# Antibody mutations against a bacterial acyl carrier protein

The target was a bacterial acyl carrier protein.

Target sequence: MSRDDLIQKLIELASKRFERPAAELAPDADFFEKLGIDSFQAMELMTDLEEEFDIEIPDYELQGVNTFTKLAEVIEPRL

Starting Fv, numbered sequentially along each chain: VH: EVQLQQSGAELVRPGSSVKISCKGSGYTRFRRVINWVKQRPGQGLEWIGQIRRKRGTVNYNGKFKGKATLTADKSSSTAYMQLSSLTSEDSAVYFCASAENYKTQELFFWGQGTSVTVSS VL: DIVLTQSPASLTVSLGQRATISCRASESHSSFFGLILHWYQQKPGQPPKLLIYRIDNLESGIPARFSGSGSRTDFTLTINPVEADDVATYYCQQGSSLPVTFGGGTKLEIK

Computed backbone of the complex, before any changes:
Amino acid sequence: MSRDDLIQKLIELASKRFERPAAELAPDADFFEKLGIDSFQAMELMTDLEEEFDIEIPDYELQGVNTFTKLAEVIEPRL
Amino acid sequence: EVQLQQSGAELVRPGSSVKISCKGSGYTRFRRVINWVKQRPGQGLEWIGQIRRKRGTVNYNGKFKGKATLTADKSSSTAYMQLSSLTSEDSAVYFCASAENYKTQELFFWGQGTSVTVSS
Amino acid sequence: DIVLTQSPASLTVSLGQRATISCRASESHSSFFGLILHWYQQKPGQPPKLLIYRIDNLESGIPARFSGSGSRTDFTLTINPVEADDVATYYCQQGSSLPVTFGGGTKLEIK
């Protein structure tokens, strides 16, 4: 899948988990701020992504990852 | 509602094997990780291991490595535990319990338990 | 392995009183979230039932008279007020480190 398709799928999963409209979630906006979530809620989303894509993401690779674009960069090599 | 239905009680001979099933129903997000727990009569709870249903990754308590084998069938939503080389020490009730998150291990839903009796 | 030591092993209280059950971990956990601890109730002939998850979060359908607290290595389950339906054995469980471990249990009785 393309980088853009991946980003859109990540936005859809976050929209579903946190019950927020996907249209409000821009690829380069800080999703902690936009979703109003803490680190535990972000970990819940990361677990959803691991199940969806059948991957494991080490916690240390998620440091500084606060946008869907950055998250896609971490996920894409593991697909 | 999530439910875990376990296979029925087993009466088995020493040295044999038994395979216990745990069939899940309800929303799959809450059943991502299936844990197995042993409870001997009048005693506490002892974790045997867990299987992540989708990936098939298994983690065992070292005490049960070689005794228990955990598997899962994604198409039937059923997890299995095989106990081998049974002795009287294996007589217990065995529970399956599901968790959503393998990093936090909240055991939200439990099967009814399967009694295994190993008699000579 | 993280050993969980519950105290007391047995507790007898009057209806309407407060019951306090302690769980102590043999070590703290250095992860971002610290030691993640859960509490279960088990009645004879039944599977355990989750009461409190991640230290102090009340599970859906569990009465508000159950509460959890603690940090690092010292954790507490409180039942206030105790009702007749609370006669059971209570277990703590840590979920931070493999192998997953349970406390030895605390049997609650009503006098």

All structures and binding effects here were computed, not measured.

## Design 1

VH Arg32→Lys and VH Arg52→Glu altered two salt-bridging residues. Arg32 had paired with target Asp48 and rested against Glu51, while Arg52 had paired with target Glu56.

The predicted verdict was strongly unfavorable relative to the parent sequence, the best design so far. No reliable pose emerged, but a glutamate facing target Glu56 plausibly turned attraction into repulsion.

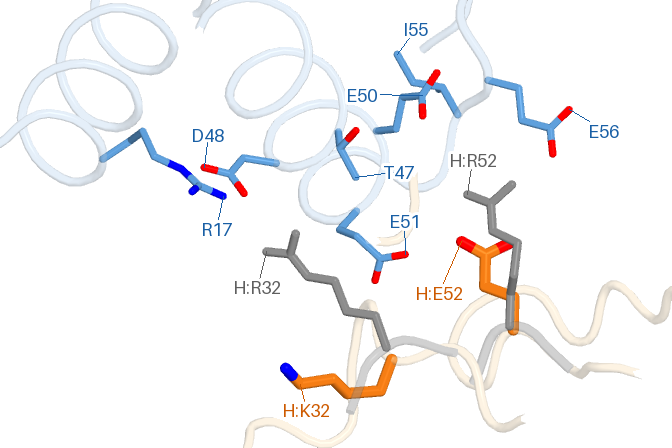
VH Arg32→Lys and Arg52→Glu overlaid on the parent pose near target Asp48, Glu51 and Glu56, with old side chains gray, new ones orange and target residues blue. Here and below, any dashes link polar atoms that lie close in one sampled model; some don't hold up in repeat predictions, and the text doesn't count them.

## Design 2

Here the mutations were VH Arg55→Gln and VH Tyr102→Arg. Arg55 had bound the side chain and backbone of target Asp54, and Tyr102 had packed against and hydrogen-bonded to target Glu50.

Per the model, the pair probably impaired recognition. The pose was uncertain, though glutamine cannot form a salt bridge and arginine lacks tyrosine's ring.

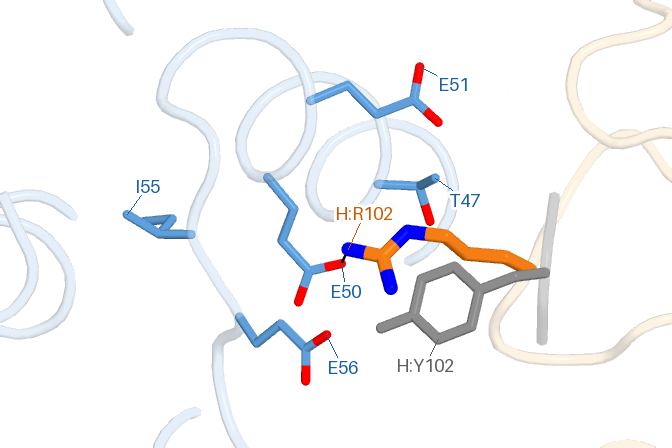
VH Tyr102→Arg near target Thr47, Glu50 and Glu56.

## Design 3

VL Phe33→Leu shrank a residue lying against target Ser39, Phe40 and Met43. VL Arg54→Thr shortened another neighbor of target Phe40.

The computed verdict was sharply reduced binding. The complex could not be placed with confidence; the smaller side chains may have left this hydrophobic patch poorly covered.

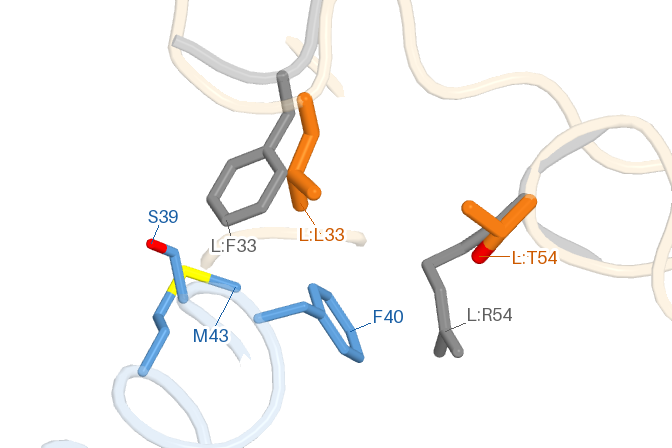
VL Phe33→Leu and Arg54→Thr overlaid on the parent pose beside target Ser39, Phe40 and Met43.

## Design 4

VH Thr57→Pro changed a residue with no consistent target contact, and VH Tyr102→His replaced the partner of target Glu50.

These mutations were expected to weaken the complex, and gave no dependable pose. Histidine may have fallen short of tyrosine's reach, or proline may have strained CDR-H2.

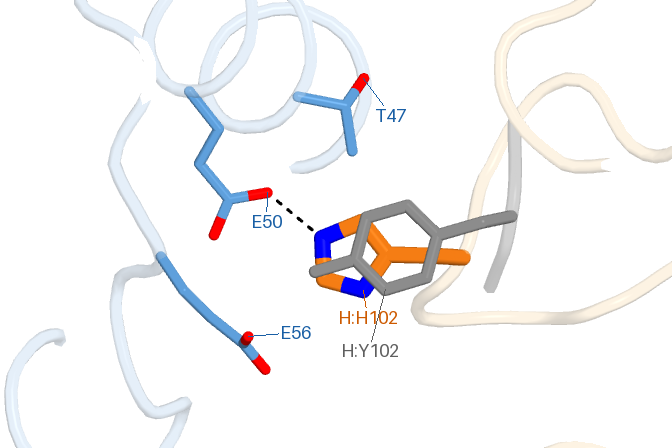
VH Tyr102→His near target Thr47, Glu50 and Glu56.

## Design 5

VH Asn101→Arg was combined with VL Arg54→Ile. Asn101 had grazed target Met43 and Thr47, and Arg54 had leaned on target Phe40.

If tested, this design was predicted to fall behind the parent sequence. Its binding mode was unresolved, but arginine may have been too bulky for asparagine's place.

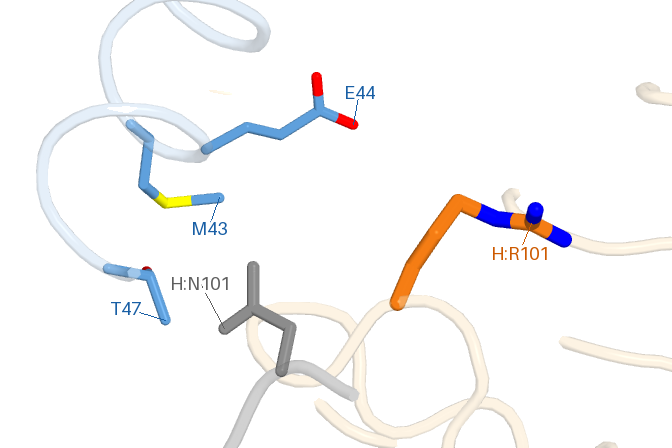
VH Asn101→Arg overlaid on the parent pose near target Met43, Glu44 and Thr47.

## Design 6

VH Glu106→Ile removed a charge that had no steady partner. VL Phe32→Ile replaced a ring resting on target Ser39.

The modelled verdict was favorable, and this became the parent sequence. VH Ile106 made no lasting contact, VL Ile32 only brushed target Ser39, and VH Tyr102 gained packing against target Thr47. These shifts explained little, although shedding a negative charge may have helped against an acidic target.

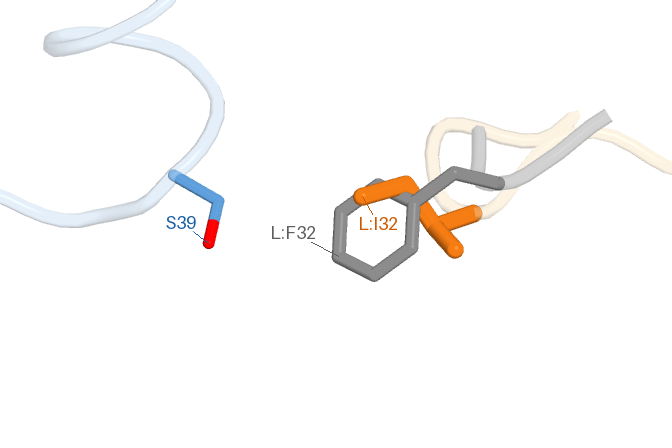
VL Phe32→Ile beside target Ser39.

## Design 7

This design carried VH Asn101→Asp and VH Ile106→Arg. In the parent sequence, Asn101 had packed against and hydrogen-bonded to target Thr47, while Ile106 had no regular contact.

According to the model, recognition probably suffered severely, and no trustworthy pose was found. Aspartate lacks asparagine's hydrogen-bond donor and may have been repelled by nearby target Glu44.

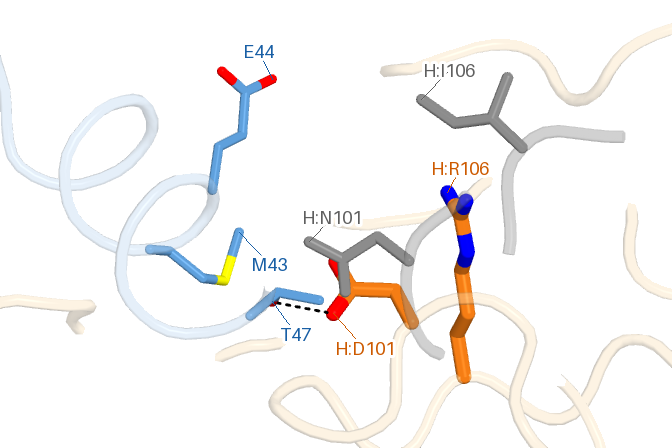
VH Asn101→Asp and Ile106→Arg, shown with target Met43, Glu44 and Thr47.

## Design 8

VH Lys103→Arg came with VL His29→Val and VL Ile36→Phe. Lys103 had lain against target Met43 and paired with Asp59. His29 had no stable contact, and Ile36 had just reached target Phe40.

The predicted verdict was improved binding, so all three were carried forward. VH Arg103 kept both contacts and added a salt bridge to target Glu50, plus hydrogen bonds to Thr47 and the Ile57 backbone. Its guanidinium group can serve more partners than lysine's amine, which probably helped. VL Phe36 packed against target Phe40 as VL Phe33 lost touch with it, while VL Val29 made no steady contact. No mutation could be credited alone.

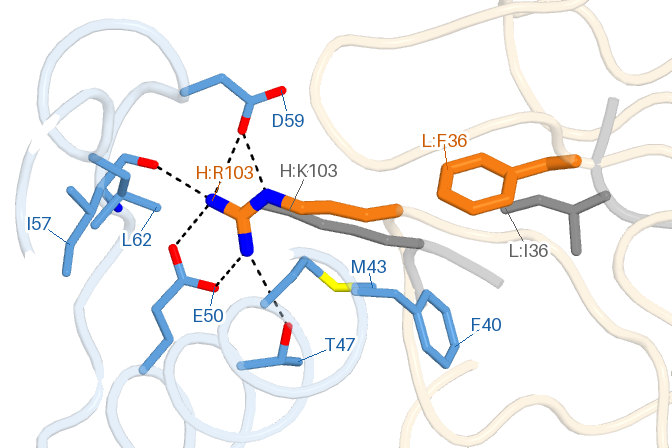
VH Lys103→Arg and VL Ile36→Phe among target Phe40, Met43, Thr47, Glu50, Ile57 and Asp59.

## Design 9

VH Arg32→Asn changed the partner of target Asp48 and Glu51. VH Arg103→Asn changed the residue linking target Met43, Thr47, Glu50, Ile57 and Asp59.

The pair was expected to weaken the complex greatly. No pose was convincing, but short, neutral asparagines could not have preserved the salt bridges.

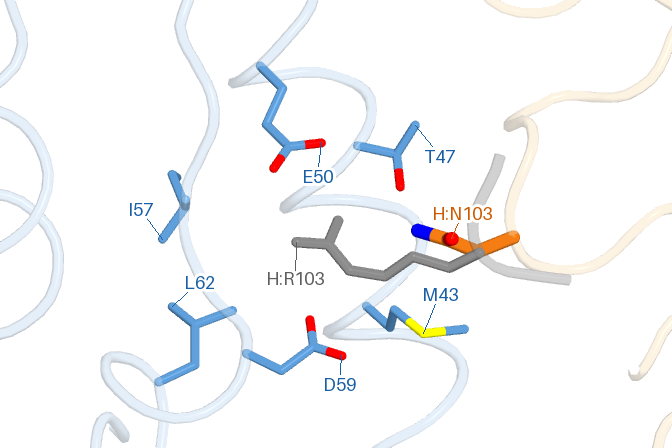
VH Arg103→Asn near target Thr47, Glu50 and Asp59.

## Design 10

VH Asn101→Tyr and VH Tyr102→Asn swapped two neighbors. Asn101 had contacted target Met43 and Thr47, and Tyr102 had held target Glu50.

In a test, the swap would be expected to trail the parent sequence. VH Tyr101 packed against target Met43, Glu44 and Thr47 but lacked the Thr47 hydrogen bond, and VH Asn102 scarcely reached target Glu50. VH Arg32 also traded its salt bridge with target Asp48 for one with Glu51. Extra packing apparently did not repay the lost hydrogen bonds.

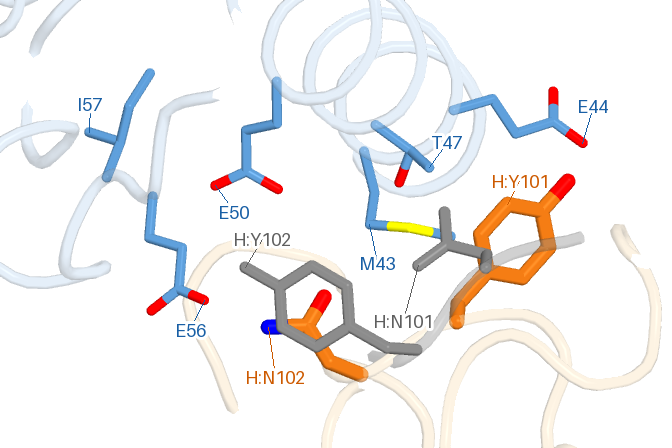
VH Asn101→Tyr and Tyr102→Asn beside target Met43, Glu44, Thr47 and Glu50.

## Design 11

The mutations were VL Ile32→Val, VL Phe36→Gly and VL Arg54→His. Ile32 had by now settled against target Asp59 and Gln63, and the other two had touched target Phe40.

The computed verdict was heavily unfavorable. VL Val32 retained only target Gln63, VL His54 still met target Phe40, and VL Gly36 lost its contact. Although VH Ile106 and VL Phe33 gained contacts with target Phe40, removing the ring at VL 36 probably cost hydrophobic packing and loosened CDR-L1.

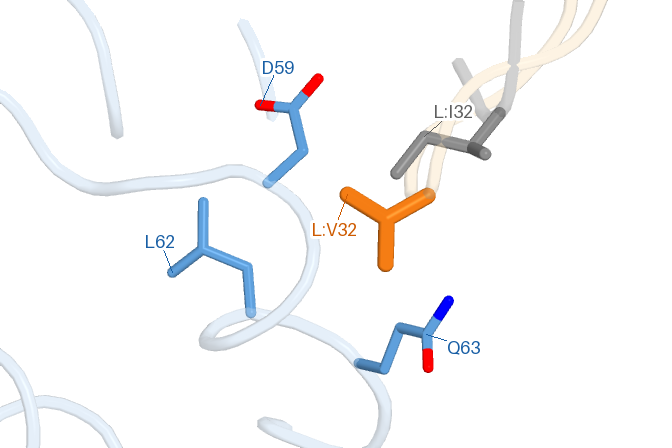
VL Ile32→Val near target Asp59, Leu62 and Gln63.

## Design 12

VH Tyr102→Lys joined VL Phe33→Tyr and VL Arg54→Met. Tyr102 had engaged target Glu50, Phe33 had covered target Met43, Asp59 and Leu62, and Arg54 had met target Phe40.

Per the model, these probably impaired recognition. VH Lys102 left target Glu50 to pair with Glu56. VL Tyr33 hydrogen-bonded to target Asp59 but gave up Leu62, while VL Met54 stayed on target Phe40. VH Asn101 and Arg103 both lost their hydrogen bonds to target Thr47, suggesting that the new polar contacts came at the expense of the CDR-H3 fit.

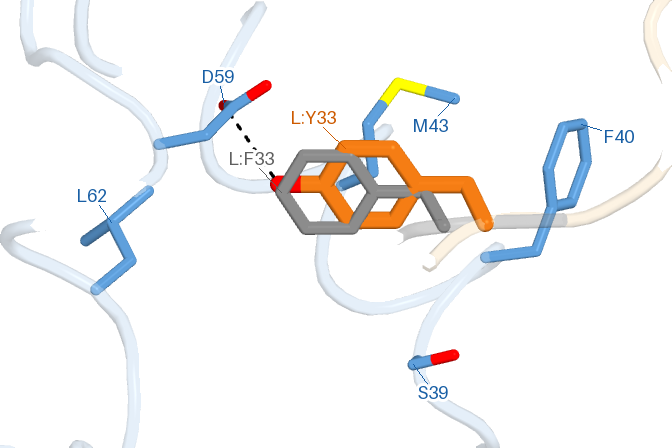
VL Phe33→Tyr among target Ser39, Met43, Asp59 and Leu62.

## Design 13

VH Thr104→Ser trimmed a residue packed against target Phe40 and Met43. VL Leu35→Asp changed one with no persistent contact.

The modelled verdict was improved binding, making this the parent sequence. VH Ser104 touched those two target residues only lightly, and VL Asp35 found no steady partner. The contacts did not explain the gain.

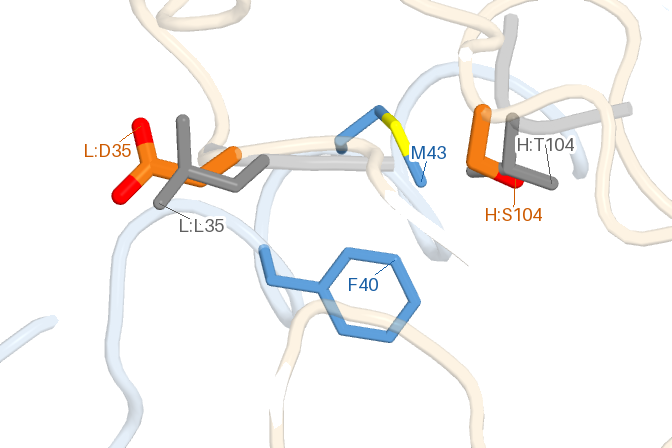
VH Thr104→Ser and VL Leu35→Asp, shown with target Phe40 and Met43.

## Design 14

This design combined VH Arg55→Glu, VH Asn101→Phe and VH Arg103→Gly. Arg55 had held target Asp54 and Ile55, Asn101 had contacted target Met43 and Thr47, and Arg103 had bridged target Glu50 and Asp59.

The complex was expected to be far weaker, and its geometry was uncertain. Likely causes were a negative charge facing target Asp54 and the loss of polar bonds from CDR-H3.

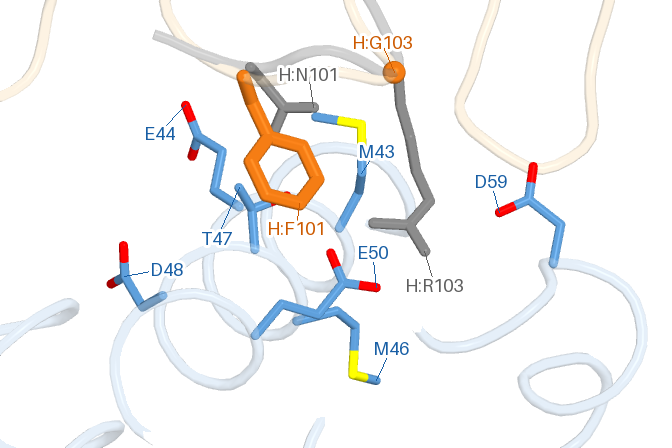
VH Asn101→Phe and Arg103→Gly overlaid on the parent pose near target Met43, Thr47, Glu50 and Asp59.

## Design 15

VH Arg55→Lys and VH Tyr102→Lys replaced the partners of target Asp54 and Glu50, respectively.

If tested, the pair was predicted to finish behind the parent sequence. VH Lys55 kept the backbone hydrogen bond to target Asp54 but not the salt bridge. VH Lys102 again turned to target Glu56, and VH Asn101 lost its hydrogen bond to target Thr47. Positive charge alone seemed insufficient without the right geometry.

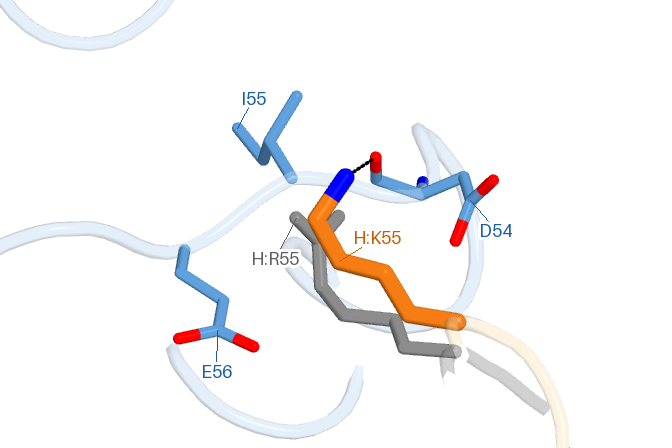
VH Arg55→Lys beside target Asp54, Ile55 and Glu56.

## Design 16

VH Phe108→Arg and VL Ser31→Thr changed two residues without steady target contacts.

The predicted verdict was favorable, and both entered the parent sequence. Neither new residue engaged the target, so the cause was unclear. Long-range attraction to the acidic surface was one possibility.

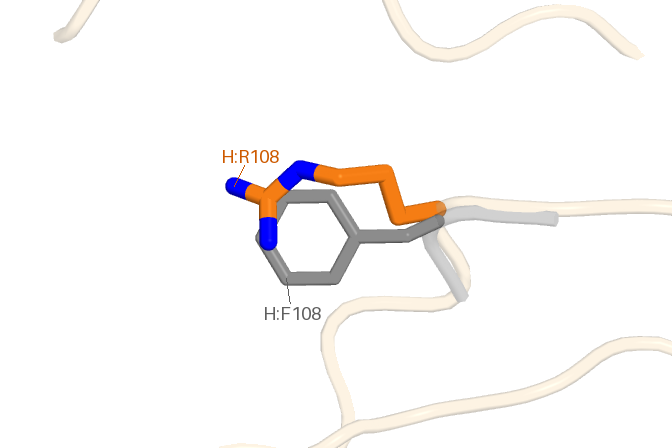
VH Phe108→Arg, with no target residue close enough to be drawn.

## Design 17

VH Arg32→Lys was paired with VH Glu100→Asn. Arg32 had bridged to target Asp48 while lying near the like-charged Arg17. Glu100 had paired with target Arg17 while lying near the acidic Glu44 and Asp48.

The model indicated that recognition was probably impaired. VH Lys32 formed salt bridges with target Asp48 and Glu51, but VH Asn100 merely grazed target Glu44. Losing the Arg17 salt bridge, along with hydrogen bonds from VH Lys54 and Asn101, may have outweighed the relief from repulsion.

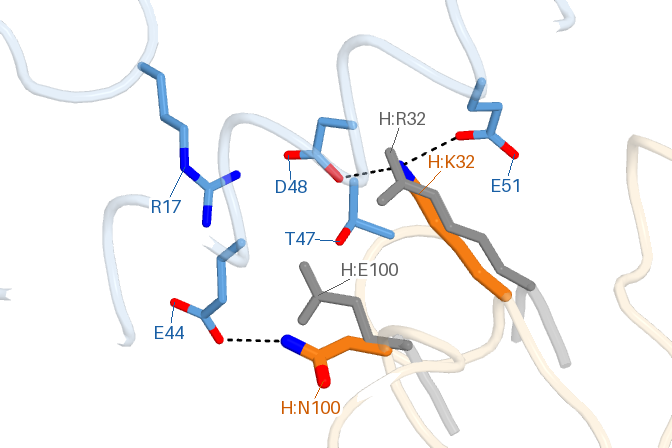
VH Arg32→Lys and Glu100→Asn near target Arg17, Glu44, Asp48 and Glu51.

## What the predictions favored

Design 16 was the best overall, with a confidently modelled interface and far better predicted binding than the start. It accumulated the mutations of designs 6, 8, 13 and 16.

Final sequence: VH: EVQLQQSGAELVRPGSSVKISCKGSGYTRFRRVINWVKQRPGQGLEWIGQIRRKRGTVNYNGKFKGKATLTADKSSSTAYMQLSSLTSEDSAVYFCASAENYRSQILRFWGQGTSVTVSS VL: DIVLTQSPASLTVSLGQRATISCRASESVSTIFGDFLHWYQQKPGQPPKLLIYRIDNLESGIPARFSGSGSRTDFTLTINPVEADDVATYYCQQGSSLPVTFGGGTKLEIK

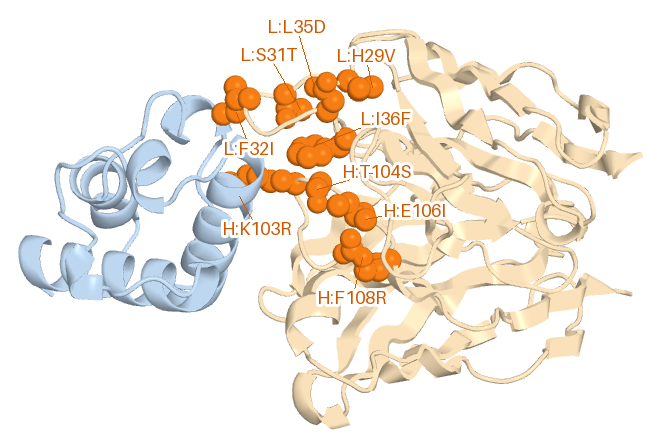
The final complex, with the target pale blue, the binder pale orange and side chains that differ from the start as orange spheres.

Mutations always came in groups, so preferences at single positions remain inferences. The predictions favored basic side chains along the target's acidic face: VH Arg32 at Asp48, Arg52 at Glu56, Lys54 at Glu51, Arg55 at Asp54, and Arg103 between Glu50 and Asp59. Target Arg17 instead suited an acid, VH Glu100.

In CDR-H3, they favored a small, neutral hydrogen bonder, VH Asn101, at target Thr47, and VH Tyr102 at target Glu50. The target's hydrophobic patch of Phe40, Met43, Met46 and Leu62 suited the rings of VL Phe33 and Phe36. Beside them, VL Arg54 lay against target Phe40, and VL Ile32 against target Asp59 and Gln63.

The predictions argued against acids at VH 52, 55 or 101, against short replacements for the salt-bridging arginines, and against shrinking the two VL rings. Every design that replaced VH Asn101, VH Tyr102 or VL Arg54 was also predicted to bind less well.